A phenylalanine sits among methionine, leucine and valine side chains on the helical surface of the target, a phasin domain-containing protein from Pseudomonadota. A 71-residue minibinder lays its two helices along this surface.

Target sequence: MTTIDELETKSKEAITHATELNETLVEGASKATKETGIFYKRIIEGKPTDLYHITNAFKKIMANNIEATQQFFNSFKK

Starting binder sequence: SRRLDRLEREVRRQQRYFRRRLIRDVSRAAAGQGPAGRRFDASLVAEILAVFRQNEAELIREIRDAFEAAS

However plausible they look, all structures and binding effects here are computed, not measured. Each trial makes one or more swaps in the reference, meaning the best design so far.

## Trial 1: R3G

The binder is altered by R3G, and its predicted grip loosens greatly. In the reference, R3 of the first helix forms salt bridges with target D5 and E8 and rests against target I4. Glycine can do neither and tends to fray helices, which may explain why no reliable pose emerges.

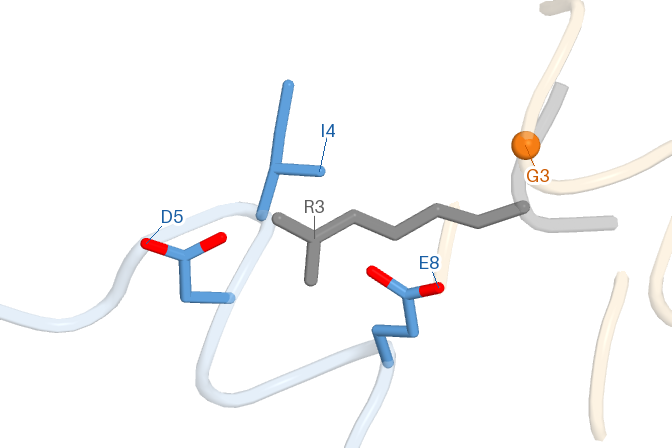
R3G beside target I4, D5 and E8, with the old side chain gray, the new one orange and target residues blue. These views use one predicted model apiece and draw its polar contacts as dashes; the description keeps to bonds found in a majority of the models.

## Trial 2: R3E

The R3E variant is predicted to be a far worse binder than the reference, and its placement is uncertain. Glutamate suits a helix better than glycine does, but would bring negative charge to target D5 and E8. Both results suggest that this acidic patch needs a positive partner.

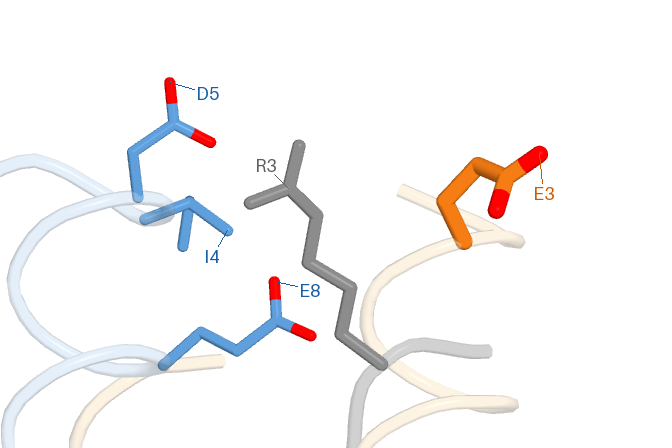
R3E, laid onto the earlier design's pose, near target I4, D5 and E8.

## Trial 3: F18S

The computed binding call for F18S is a gain. The binder's phenylalanine lies across target T19, N22 and E23, a polar patch. Serine hydrogen-bonds to target N22, as binder Q15 now does too, so a small polar group probably fits better than a ring. F18S is carried forward.

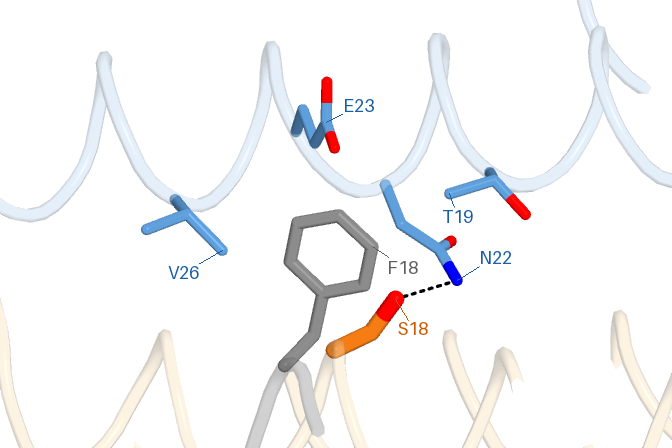
F18S with target T19, N22, E23 and V26.

## Trial 4: L22F+L44A+F67Y

With L22F+L44A+F67Y, predicted binding goes down sharply. In the reference, binder L22, L44 and F67 touch target V26, F58 and L7 respectively. The variant has no dependable pose, and with nonpolar contacts altered in separate places, no single swap can be blamed.

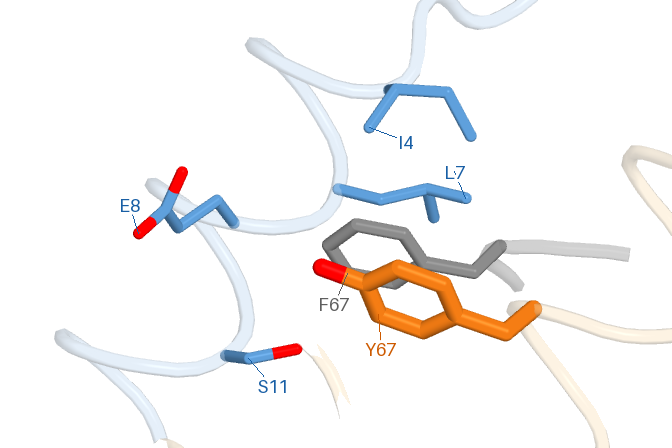
F67Y with target I4, L7, E8 and S11.

## Trial 5: L22R

Altering the binder by L22R leaves its modelled grip much looser. Leucine makes a nonpolar contact with target V26, whereas the arginine variant cannot be placed with confidence. A long, charged side chain is probably hard to accommodate against that valine.

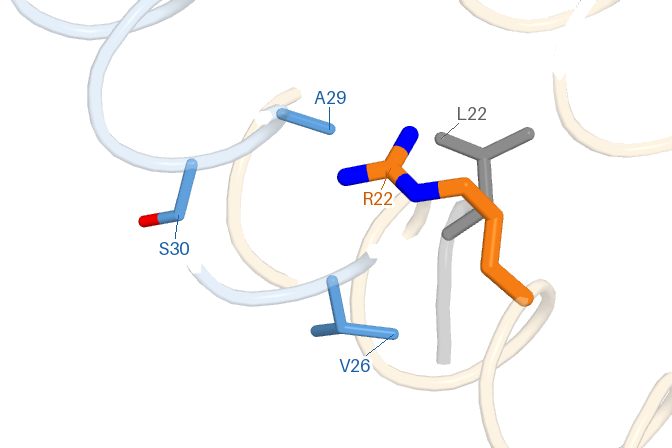
L22R with target V26, A29 and S30.

## Trial 6: F52P

In the prediction, F52P looks like a far worse binder than the reference. F52, in the second helix, lies against target N22 and L25. Proline removes the ring and a backbone hydrogen-bond donor, so lost packing and a distorted helix could both explain the absence of a credible pose.

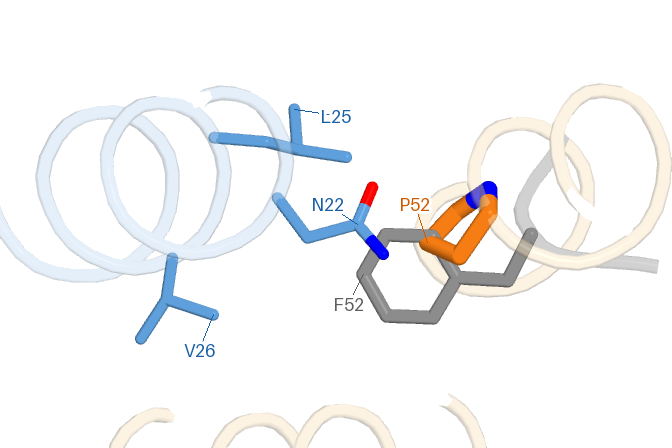
F52P with target N22, L25 and V26.

## Trial 7: L22I

The predicted call for L22I is a loss. Both side chains touch target V26, so the contacts do not explain it. Isoleucine branches closer to the backbone, which may suit this helical position less well even though it is similarly nonpolar.

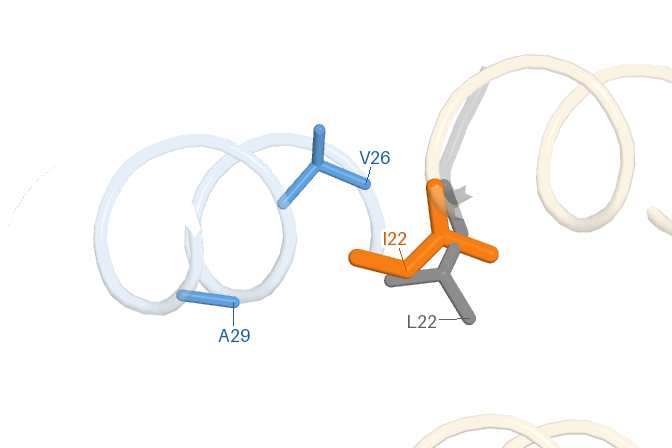
L22I with target V26 and A29.

## Trial 8: R21Q+I48S+E62Q

Binding is expected to go down with R21Q+I48S+E62Q. Binder position 21 still touches target V26 but gives up salt bridges to target E23 and E27. I48S loses packing against target L25 and F58, and E62Q trades target F76 and a salt bridge with K77 for contact with F73. Any of these could contribute.

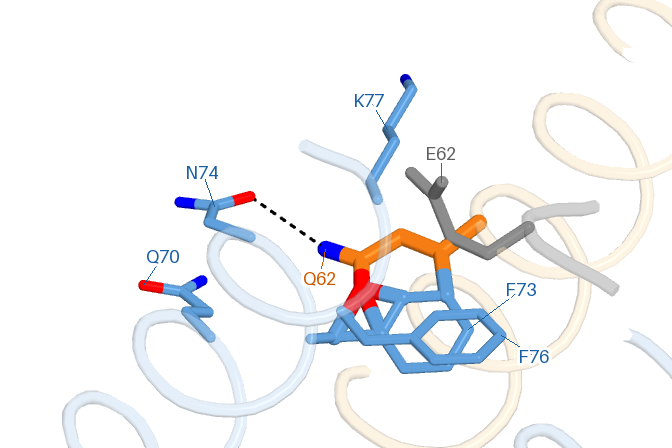
E62Q with target Q70, F73, F76 and K77.

## Trial 9: Q15N+D41A+N55Q

The swaps Q15N+D41A+N55Q tighten the binder's predicted grip. Binder N55 only grazes the target, while the longer Q55 hydrogen-bonds to target N22 and N65 and lies against M62. Binder positions 15 and 18 lose their hydrogen bonds to target N22, and position 41 makes little contact either way. Glutamine's reach is a plausible cause, though it is not tested alone. All three swaps join the reference.

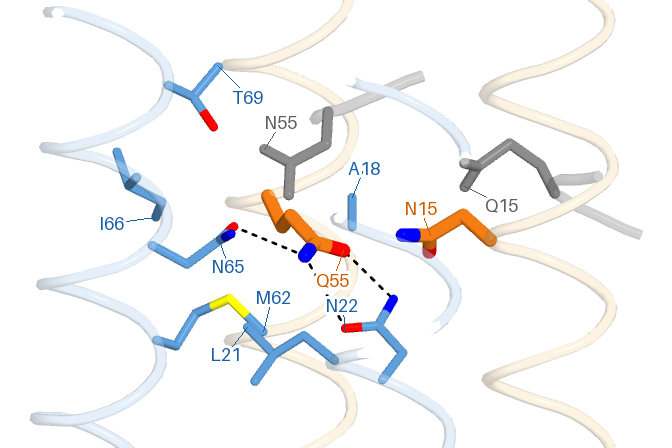
N55Q and Q15N with target A18, N22, M62 and N65.

## Trial 10: V11M

The V11M variant is modelled as a worse binder than the reference. Methionine keeps valine's contact with target I15, but distant binder E47 loses its hold on target T55 and K59. The longer side chain may shift how the helices sit.

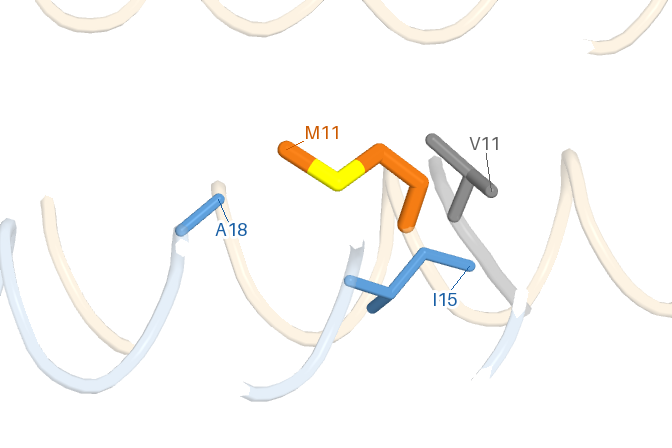
V11M with target I15 and A18.

## Trial 11: E47Y+F52N+Q54F

For E47Y+F52N+Q54F, the computed call is a loss. Binder Y47 touches target M62 in place of T55 and the salt bridge to K59. Binder F52 spans target N22, L25, V26 and M62, whereas asparagine merely brushes N22. Q54F loses contact with target I66. The lost ring may matter, but the effects cannot be separated.

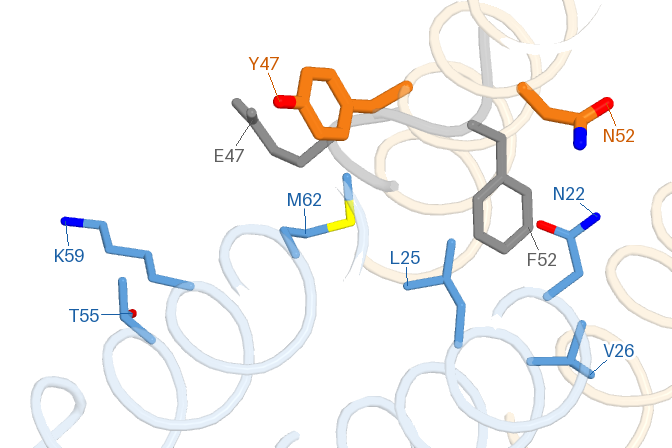
F52N and E47Y with target N22, L25, V26, T55, K59 and M62.

## Trial 12: E58D

Predicted binding falls with E58D. The binder's glutamate leans on target I66, while the shorter aspartate hydrogen-bonds to target Q70 instead. The new bond may not repay the lost packing and aspartate's poorer fit in a helix.

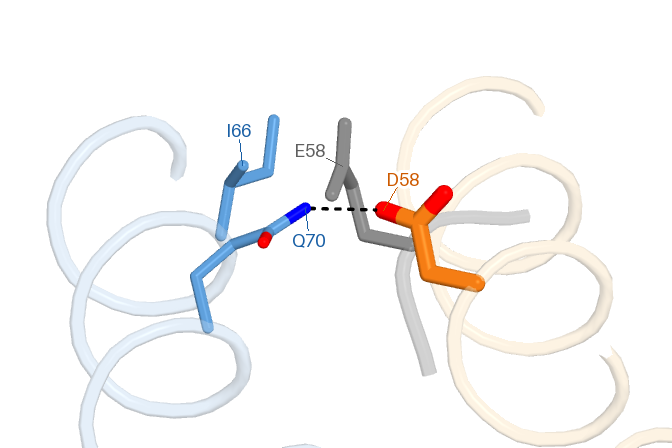
E58D with target I66 and Q70.

## Trial 13: F67Y

Changing the binder by F67Y keeps its expected grip about as it was. The ring stays on target L7 and exchanges target E8 for I4. This tolerance suggests that the large loss in trial 4 comes mainly from the other swaps. The reference keeps F67.

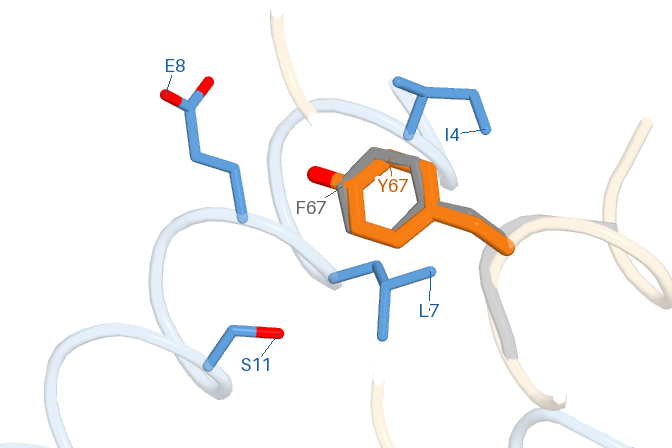
F67Y beside target I4, L7, E8 and S11.

## Trial 14: E8L+I48V+E62A

The E8L+I48V+E62A variant is predicted to bind worse than the reference. Binder position 8 has no stable contact before or after. I48V draws back from target F58, and E62A loses packing against target T69, Q70 and F73, plus the salt bridge to K77. As in trial 8, binder positions 48 and 62 change together, so their shares are unknown.

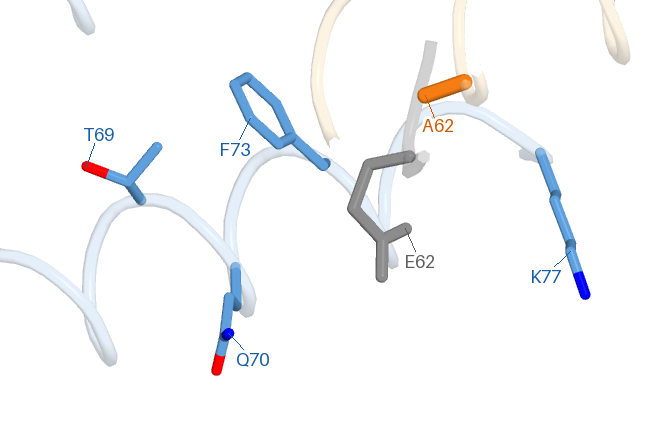
E62A with target T69, Q70, F73 and K77.

## Trial 15: R21N+D25E+A30N

The modelled binding call for R21N+D25E+A30N is a loss. Binder N21 hardly reaches target V26, which arginine contacts well. D25E keeps its own contact with that valine, and A30N gains packing against target T33. These mixed changes offer no clear explanation.

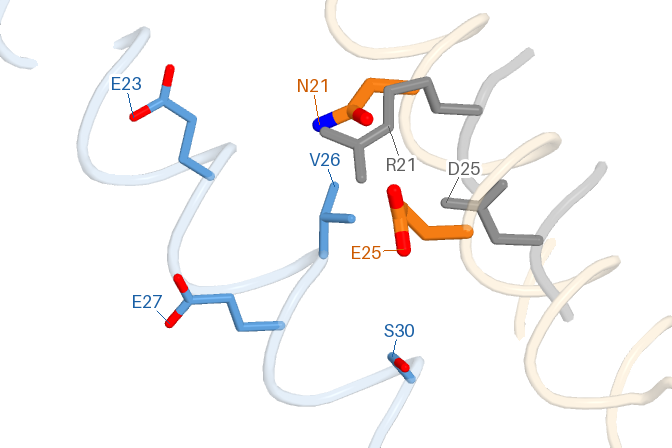
D25E and R21N with target E23, V26, E27 and S30.

## Trial 16: V51L

With V51L, predicted binding goes up. The binder's valine touches only target M62, while leucine also reaches target F58 and K59. The extra carbon probably fills space against this largely nonpolar patch, and leucine also favors a helix. V51L enters the reference.

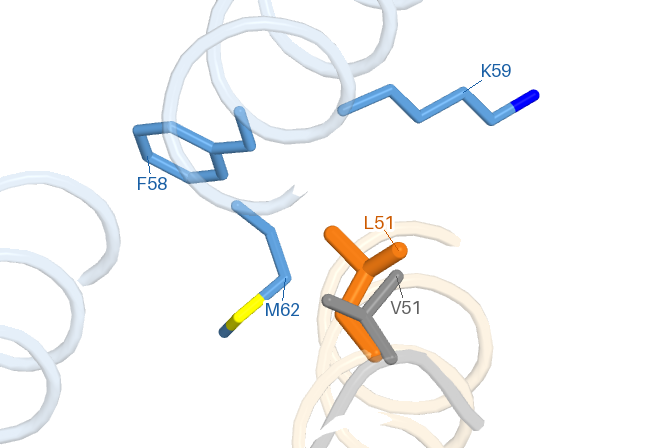
V51L with target F58, K59 and M62.

## Trial 17: Q33L

The binder is altered by Q33L, and its computed grip stays about the same. This loop residue loses a hydrogen bond to the backbone of target T33 but remains against target G37. The bond apparently adds little, perhaps because water can replace it. The reference retains Q33.

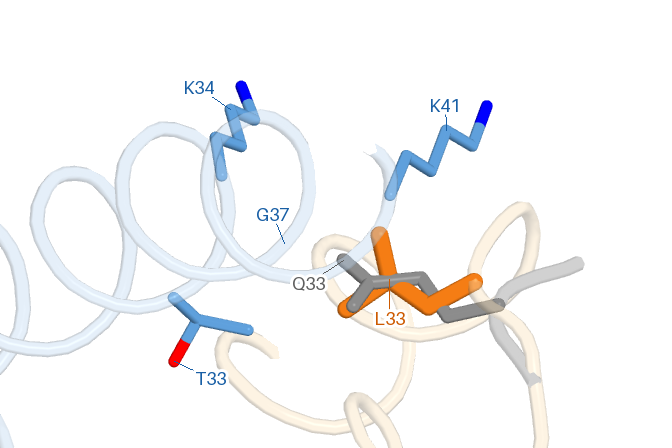
Q33L with target T33, K34, G37 and K41.

## Trial 18: F67H

The F67H variant is predicted to be neither better nor worse than the reference. Histidine keeps the contact with target L7 and adds a hydrogen bond to target S11. Phenylalanine, tyrosine and histidine all seem adequate here, and the swap is not carried forward.

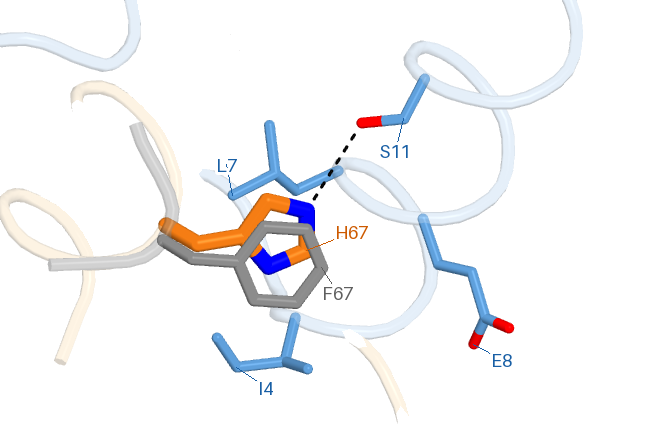
F67H with target I4, L7, E8 and S11.

## The best design

The best design is the variant from trial 16, which carries Q15N+F18S+D41A+V51L+N55Q. It is predicted to bind far better than the start, with a confidently modelled interface.

Final binder sequence: SRRLDRLEREVRRQNRYSRRRLIRDVSRAAAGQGPAGRRFAASLVAEILALFRQQEAELIREIRDAFEAAS

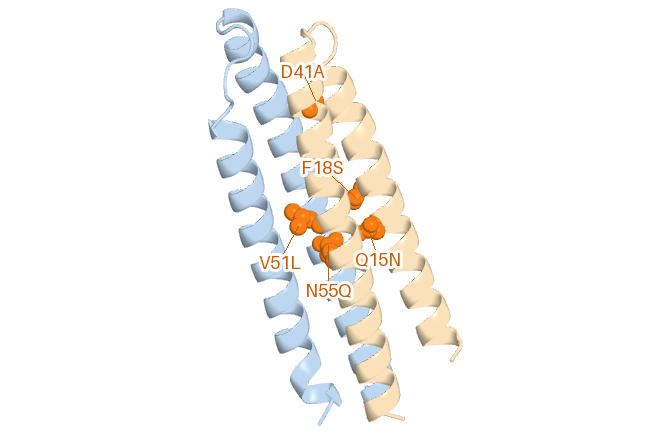
The final complex, with the target pale blue, the binder pale orange and side chains that differ from the start as orange spheres.

## What this target wants

The predictions favor a nonpolar core flanked by matched charges. In the core, binder L22 meets target V26, binder F52 covers target L25 and M62, and binder L51 reaches target F58 alongside binder L44 and I48. Shape counts: leucine outperforms isoleucine at position 22 and valine at 51, while valine beats methionine at 11.

Among the charges, binder R3 facing target D5 and E8 has the clearest support. Binder E47 and E62 pair with target K59 and K77, though they are tested only in combined swaps. Around target N22, the predictions favor polar side chains: serine at binder position 18 and, less certainly, glutamine at 55. Binder positions 33 and 67 tolerate the single swaps tried.

The changes to avoid, on these predictions, are removing or reversing the charge at binder position 3, placing arginine at 22 or proline at 52, and shortening E58. An added hydrogen bond does not by itself ensure better predicted binding, especially when it costs packing.